Q: How does a small helical protein grip a surface where leucines and a methionine lie among charged side chains? The target is ATP synthase subunit delta from Luteitalea sp.: MTRREARRAGRALFDVAVSQDDPARVADDLARVVALLDAHSDLEKALTSPMVRPAAKCALIDQLAPRLALTSISHRFVRLLADRDSIASVRPIAAVFHTHLLDHQRVIEAALTTAVPLSEEQAAAIRSGLSAATGRHVSLVHTVDPAIIGGAVARVGSLVLDGSITTQLRRFKQELSAEV

The starting minibinder is: MDQEKIEKLFKKAMKYFRKREERRKREGDKKAAELLRLLSYAERFFAKLAKGNDEDAYFAALFVFNLLENVYDDPEDREKAKSFKKELEELKQ

Here is the predicted structure of the unmutated complex.
Amino acid sequence: MTRREARRAGRALFDVAVSQDDPARVADDLARVVALLDAHSDLEKALTSPMVRPAAKCALIDQLAPRLALTSISHRFVRLLADRDSIASVRPIAAVFHTHLLDHQRVIEAALTTAVPLSEEQAAAIRSGLSAATGRHVSLVHTVDPAIIGGAVARVGSLVLDGSITTQLRRFKQELSAEV
Amino acid sequence: MDQEKIEKLFKKAMKYFRKREERRKREGDKKAAELLRLLSYAERFFAKLAKGNDEDAYFAALFVFNLLENVYDDPEDREKAKSFKKELEELKQ
């Protein structure tokens, strides 16, 4: 499946999910399917085997669906991918769906890299500060990289906030305001 | 459920199907190599789930027996897969 086809399928699934109930639940369902395939490469190999007919692949999805607690929408969609011998496409489609979900919820994803682990209080404070700065709810994705110099780097959309650069810009802006 | 009994039944089933596919391979069946690979995928999938608990082992065995029932064209192989599935379901009770 091409990148363009995955974008179209993800958007179409998202529109159906919004119109019929709960896109957040469908996003969670797709994430569970992706996690299952990632955790069980032999399962994915069996589902992509030429010895397994498309109808048999659909039957296997029907077995997996209750175990993953898939909603009817998610179950039918994953079954459709299996019927078209395209189960691996659930990964790019889930990513596209997640992007639409975040936009729908008016949530901005922020990637934060720090040299040391953060406490829950520190993470909450950063999330709150980023929310205030952007005017939107922030979903914080945190990574620890001990090799990083300067304490922290945050990426929000196309904007990169480096700890030292952010501090320097804030000081400069503050100094200009004081002269006015 | 008894995870040891589930594992024993699963090994018995895999031995049965692997023995038949090895014979088919010696007889020149073109699909036998692919079916032996599929059996290997099934065995590794089961082994990973069986590390969890008896419910995971049960699910993995049931999943594999349903897979095999749907893969084989030969009625004898399909009926044997159904027979193993029935034995598995009796262990749950």

A: It must cover the greasy parts while giving nearby charges suitable partners, here mainly with its second and third helices. All structures and outcomes discussed are computed, not measured.

Q: What happens with glycine in place of the binder's Ser40 and valine in place of its Ala81?

A: Computed binding goes up, and this variant becomes the baseline. Neither position, in the second and fourth helices respectively, touches the target steadily before or after, so contacts don't explain the gain.

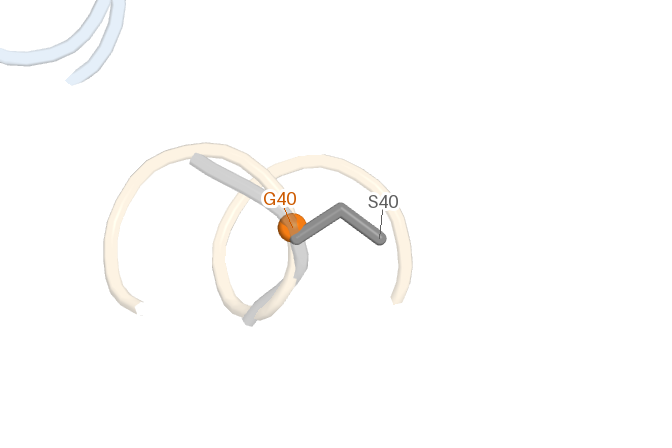
Glycine in place of binder Ser40, with no target residue nearby; close-ups show old side chains gray, new ones orange and target residues blue. In every panel, a dashed line is a polar contact in that particular model; the discussion ignores those that don't recur across predictions.

Q: Tryptophan in place of Tyr41, with aspartate in place of Asn70?

A: Predicted affinity is far lower, with no reliable pose. Tyr41, on the second helix, lies against the target's Asp42 and Lys45; Asn70, on the third, makes a backbone hydrogen bond to its Arg53. Either replacement could be responsible.

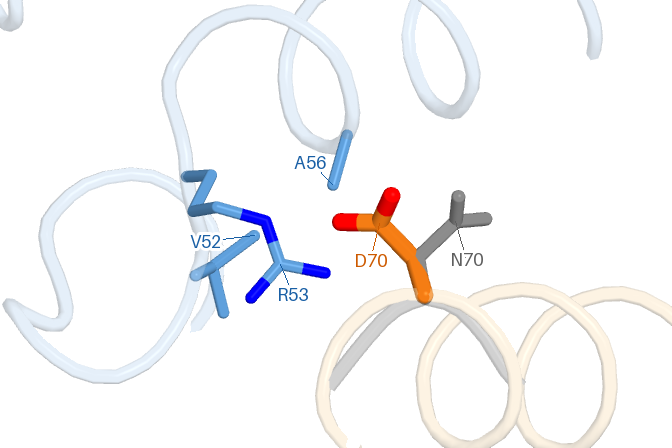
Aspartate in place of Asn70, overlaid on the baseline pose by target Val52, Arg53 and Ala56.

Q: Aspartate in place of Arg44, and leucine in place of Phe45?

A: Computed binding drops sharply, leaving the placement uncertain. These second-helix replacements probably turn a salt bridge with the target's Asp42 into repulsion, and remove a ring resting on its His40 and Leu43.

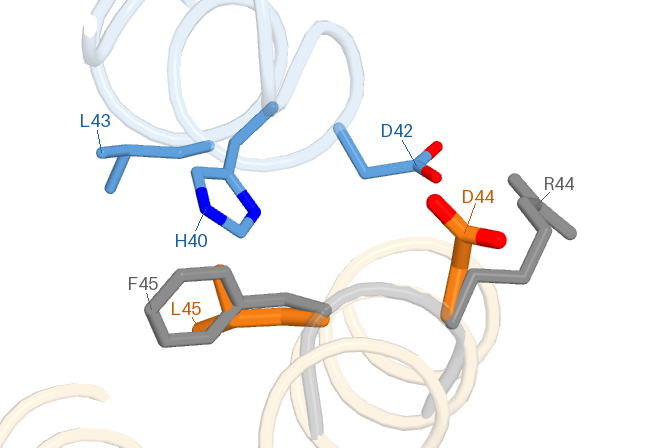
Aspartate and leucine in place of Arg44 and Phe45, overlaid by target His40, Asp42 and Leu43.

Q: Tryptophan in place of Tyr41, now with glutamine in place of Arg44?

A: This is a far poorer predicted binder, without a convincing pose. Both original residues meet the target's Asp42. Neutral glutamine cannot form the salt bridge, and tryptophan may be too bulky.

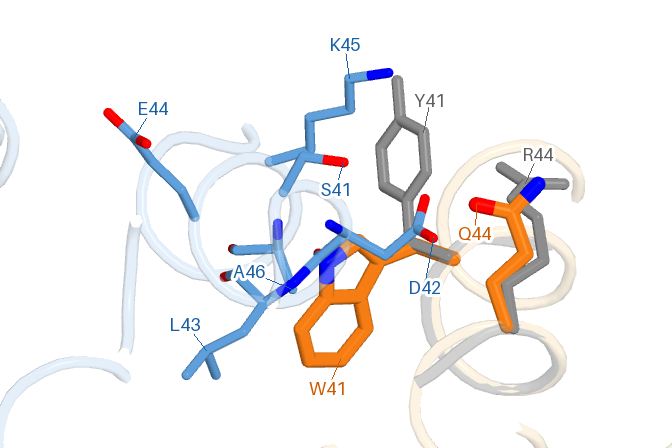
Tryptophan and glutamine in place of Tyr41 and Arg44, overlaid near target Asp42 and Lys45.

Q: Tryptophan in place of Phe59?

A: That is expected to enhance affinity, and it joins the baseline. On the third helix, phenylalanine touches the target's Gln63, Leu64 and Arg67; tryptophan keeps the latter two. Its broader ring may cover the leucine and the flat, charged end of the arginine better.

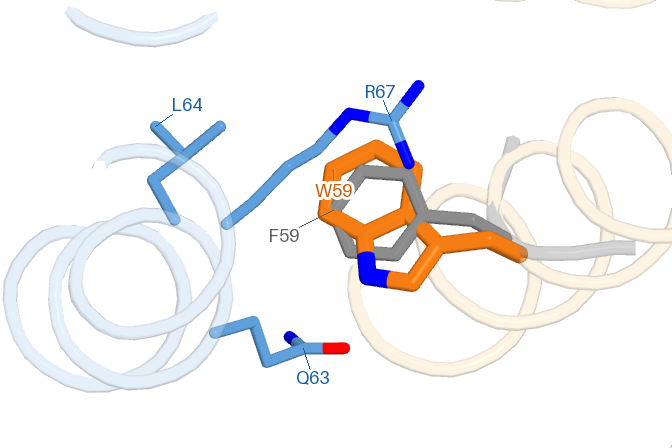
Tryptophan in place of Phe59, beside target Gln63, Leu64 and Arg67.

Q: Tyrosine in place of Phe45, and alanine in place of Asp56?

A: Predicted affinity falls a long way. Tyrosine still meets the target's His40 and Leu43, but the third helix loses Asp56's salt bridge to target Arg67. The pose shifts, and binder Asn66 stops packing against target Gln63. The missing charge is a plausible cause, though the added hydroxyl could contribute.

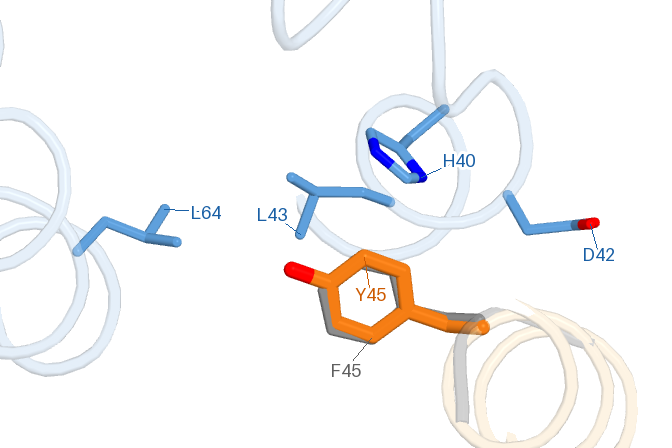
Tyrosine in place of Phe45, near target His40, Asp42, Leu43 and Leu64.

Q: Lysine in place of Glu22, with phenylalanine back in place of Trp59?

A: Computed binding goes down. Position 22, in the first helix, has no lasting target contact either way. Phenylalanine regains the target's Gln63, yet the result fits the earlier preference for the larger ring.

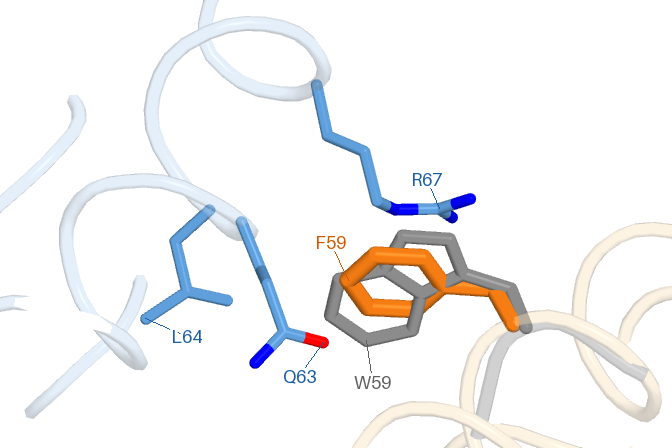
Phenylalanine in place of Trp59, beside target Gln63, Leu64 and Arg67.

Q: Asparagine in place of Phe63, and alanine in place of Asn70?

A: The pair is predicted to be severely damaging, and no dependable pose emerges. Phe63, on the third helix, sits against the target's Leu43, Leu60, Gln63 and Leu64, a largely greasy patch that presumably suits asparagine poorly. Alanine also removes the side chain lying against target Ala56.

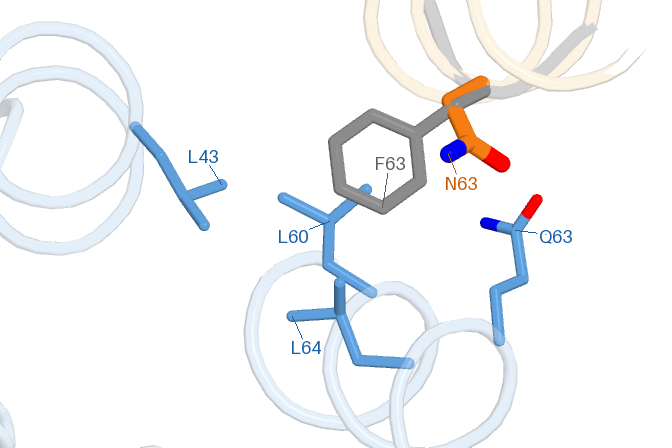
Asparagine in place of Phe63, overlaid by target Leu43, Leu60, Gln63 and Leu64.

Q: Isoleucine in place of Leu39?

A: It is predicted to be tolerated, without gain, so the baseline stays. Neither isomer engages the target steadily from this second-helix position.

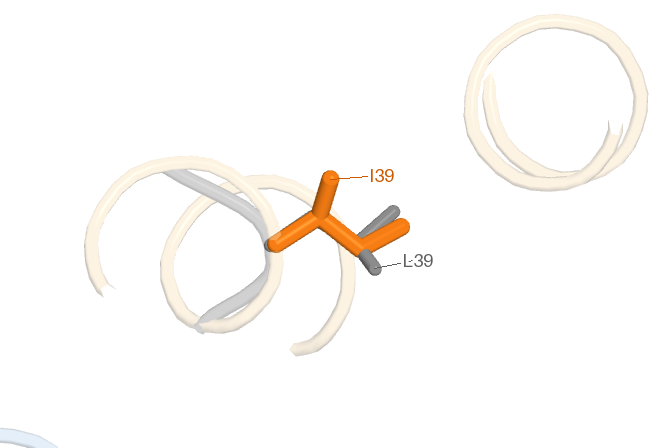
Isoleucine in place of Leu39, with no target residue nearby.

Q: Lysine in place of Ser83?

A: Predicted affinity is about the same, and serine stays. The added fourth-helix charge, like the serine, finds no steady target partner.

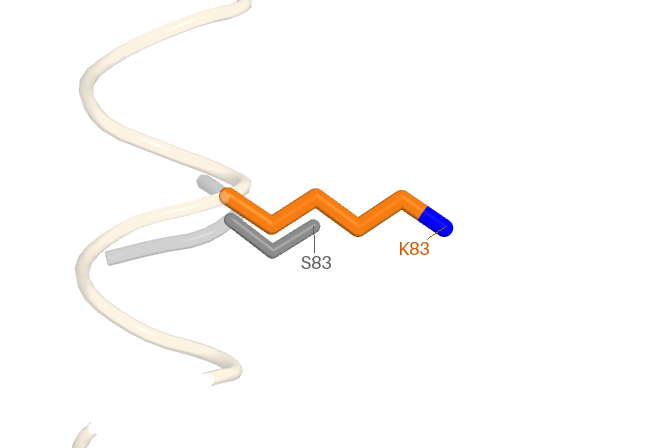
Lysine in place of Ser83, with no target residue nearby.

Q: Methionine in place of Leu49?

A: Computed binding hardly moves, so leucine remains. Both nonpolar side chains reach the target's His40 from the second helix, apparently serving equally well.

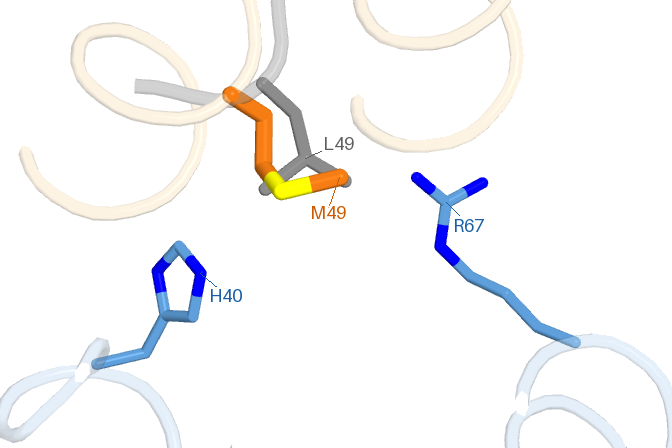
Methionine in place of Leu49, near target His40 and Arg67.

Q: Valine in place of Glu34, and isoleucine in place of Phe45?

A: Together they are expected to reduce affinity greatly, and the pose is unresolved. Glu34, on the second helix, lies along the target's Pro50 and Met51. Valine is shorter, isoleucine lacks the ring that meets target His40, and both branch near the backbone, which helices tend to disfavor.

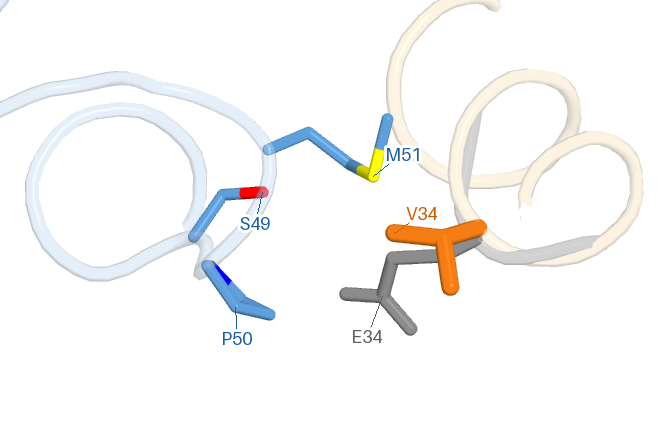
Valine in place of Glu34, overlaid by target Ser49, Pro50 and Met51.

Q: Histidine in place of Phe45, and isoleucine in place of Leu67?

A: Predicted affinity is much lower, with no trustworthy arrangement. Histidine offers the target's Leu43 a more polar ring, while isoleucine reshapes the third-helix contact with its Val52 and Leu60. Either may spoil the fit.

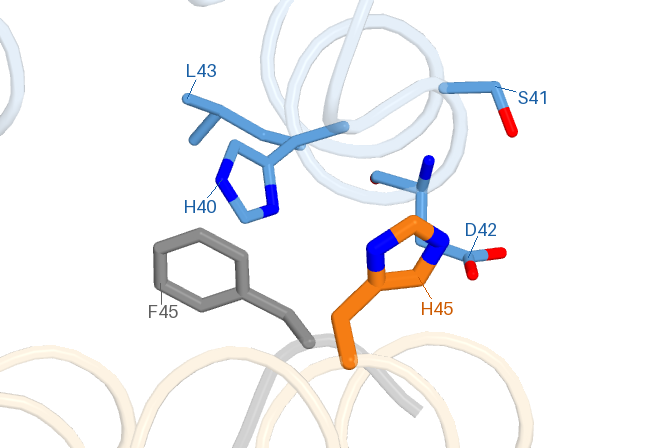
Histidine in place of Phe45, overlaid near target His40, Asp42 and Leu43.

Q: Histidine in place of Phe63, and phenylalanine in place of Leu67?

A: Computed binding falls steeply, and the binder finds no clear position. Both original residues touch the target's Leu60, so the variant probably brings polarity and crowding to the same nonpolar patch.

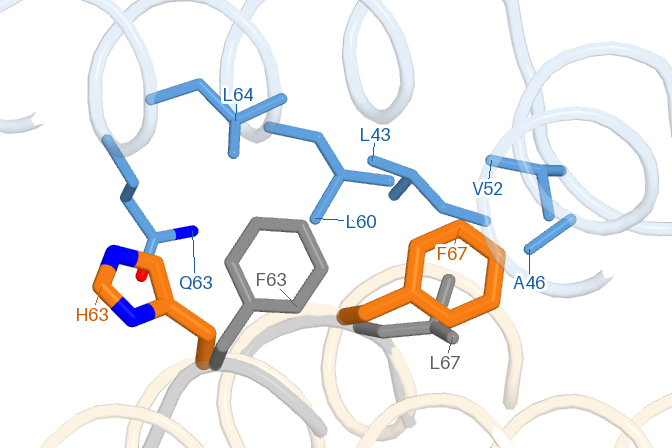
Histidine and phenylalanine in place of Phe63 and Leu67, overlaid near target Leu43, Val52, Leu60 and Leu64.

Q: Aspartate in place of Leu62, with alanine in place of Asn70?

A: This is a better predicted binder, and both replacements enter the baseline. On the third helix, Leu62 only grazes the target's Gln63, whereas aspartate hydrogen-bonds to it. Binder Trp59 now packs against that glutamine, and binder Asn66 no longer does. Ala70 loses the backbone bond and merely brushes target Arg53 and Ala56. The new bond may drive the gain, though it isn't isolated. Alanine's acceptance here also suggests that losing Phe63 caused the earlier drop with Ala70.

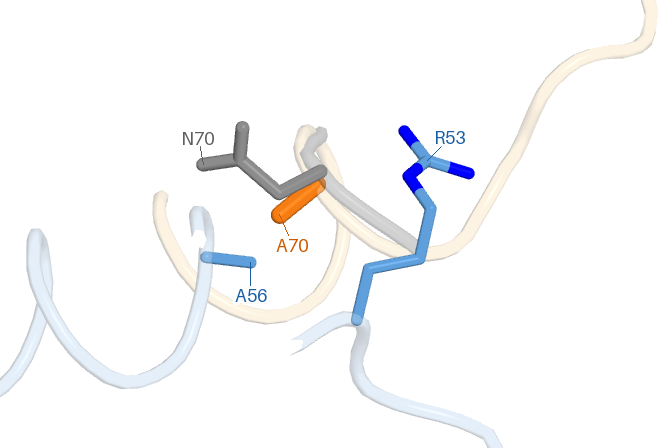
Alanine in place of Asn70, beside target Arg53 and Ala56.

Q: Methionine in place of Tyr41?

A: That alone is predicted to be highly damaging. Tyrosine spans the target's Asp42, Lys45 and Ala46; methionine reaches its Asp42 and Leu43 instead. Binder Lys31 and Leu38 also lose target Met51 and Val52, respectively, suggesting that the ring helps seat the second helix.

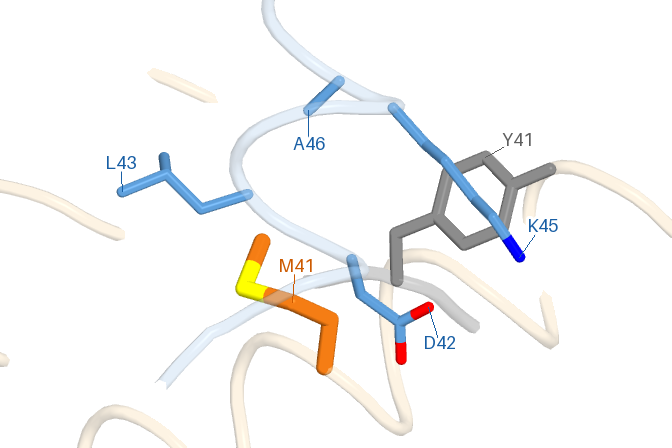
Methionine in place of Tyr41, near target Asp42, Leu43, Lys45 and Ala46.

Q: Methionine in place of Leu38, and leucine in place of Phe63?

A: Predicted affinity is lower. Met38, on the second helix, keeps the target's Ala46 but loses its Val52. Leu63 keeps target Leu60 and Gln63 but misses Leu43 and Leu64. Other contacts rearrange, with binder Phe45 moving from target His40 to Asp42. Nonpolar character seems insufficient without the matching shape.

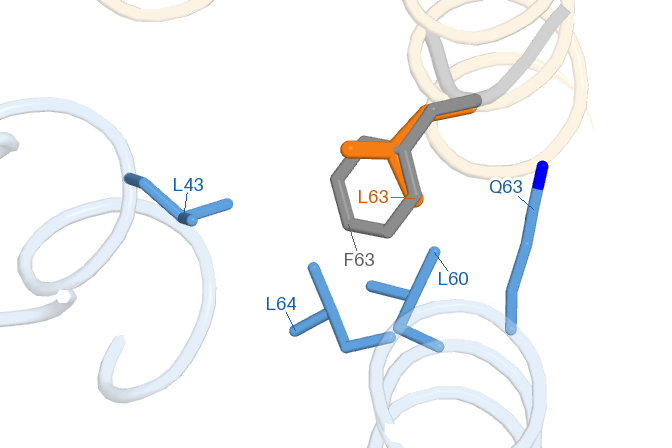
Leucine in place of Phe63, near target Leu43, Leu60, Gln63 and Leu64.

Q: Methionine in place of Glu34, and glutamine in place of Asp73?

A: Computed binding is essentially unchanged, and neither is kept. Methionine preserves contact with the target's Pro50 and Met51, while glutamine, in a binder loop, gives up the salt bridge to target Arg53. Both charges look dispensable, unless opposing effects cancel.

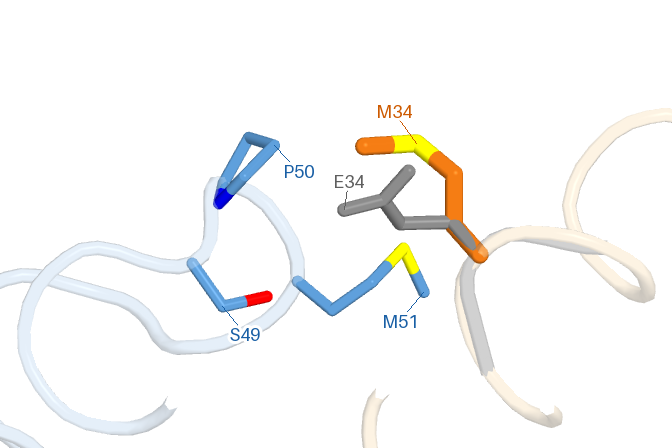
Methionine in place of Glu34, beside target Ser49, Pro50 and Met51.

Q: Which design comes out best overall?

A: The one carrying Gly40, Trp59, Asp62, Ala70 and Val81, a far better predicted binder than the start, with a confidently modelled interface: MDQEKIEKLFKKAMKYFRKREERRKREGDKKAAELLRLLGYAERFFAKLAKGNDEDAYWAADFVFNLLEAVYDDPEDREKVKSFKKELEELKQ

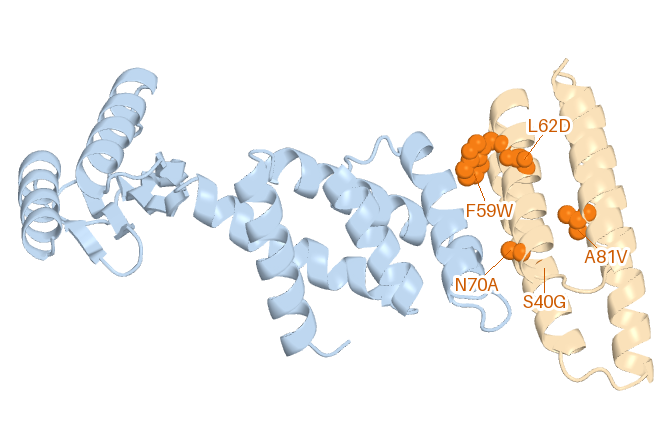
The final complex, target pale blue and binder pale orange, with changed side chains as orange spheres.

Q: So what does this target want?

A: The predictions favor fitted aromatic rings on the binder: Tyr41 against target Asp42 and Lys45, Trp59 against target Leu64 and Arg67, Phe45 against target His40 and Leu43, and Phe63 on the target's leucine patch. Binder Leu38 and Leu67 extend that cover to target Val52. Around these, they favor binder Arg44 facing target Asp42, binder Asp56 facing target Arg67, and binder Asp62 bonding to target Gln63. Binder positions 34, 49, 70 and 73 look more forgiving.

They argue against shrinking the rings, putting polar groups on the leucine patch, or removing the charges at binder positions 44 and 56. Only the preferences for Tyr41 and Trp59 rest on single replacements; the other favored residues are inferred from pairs.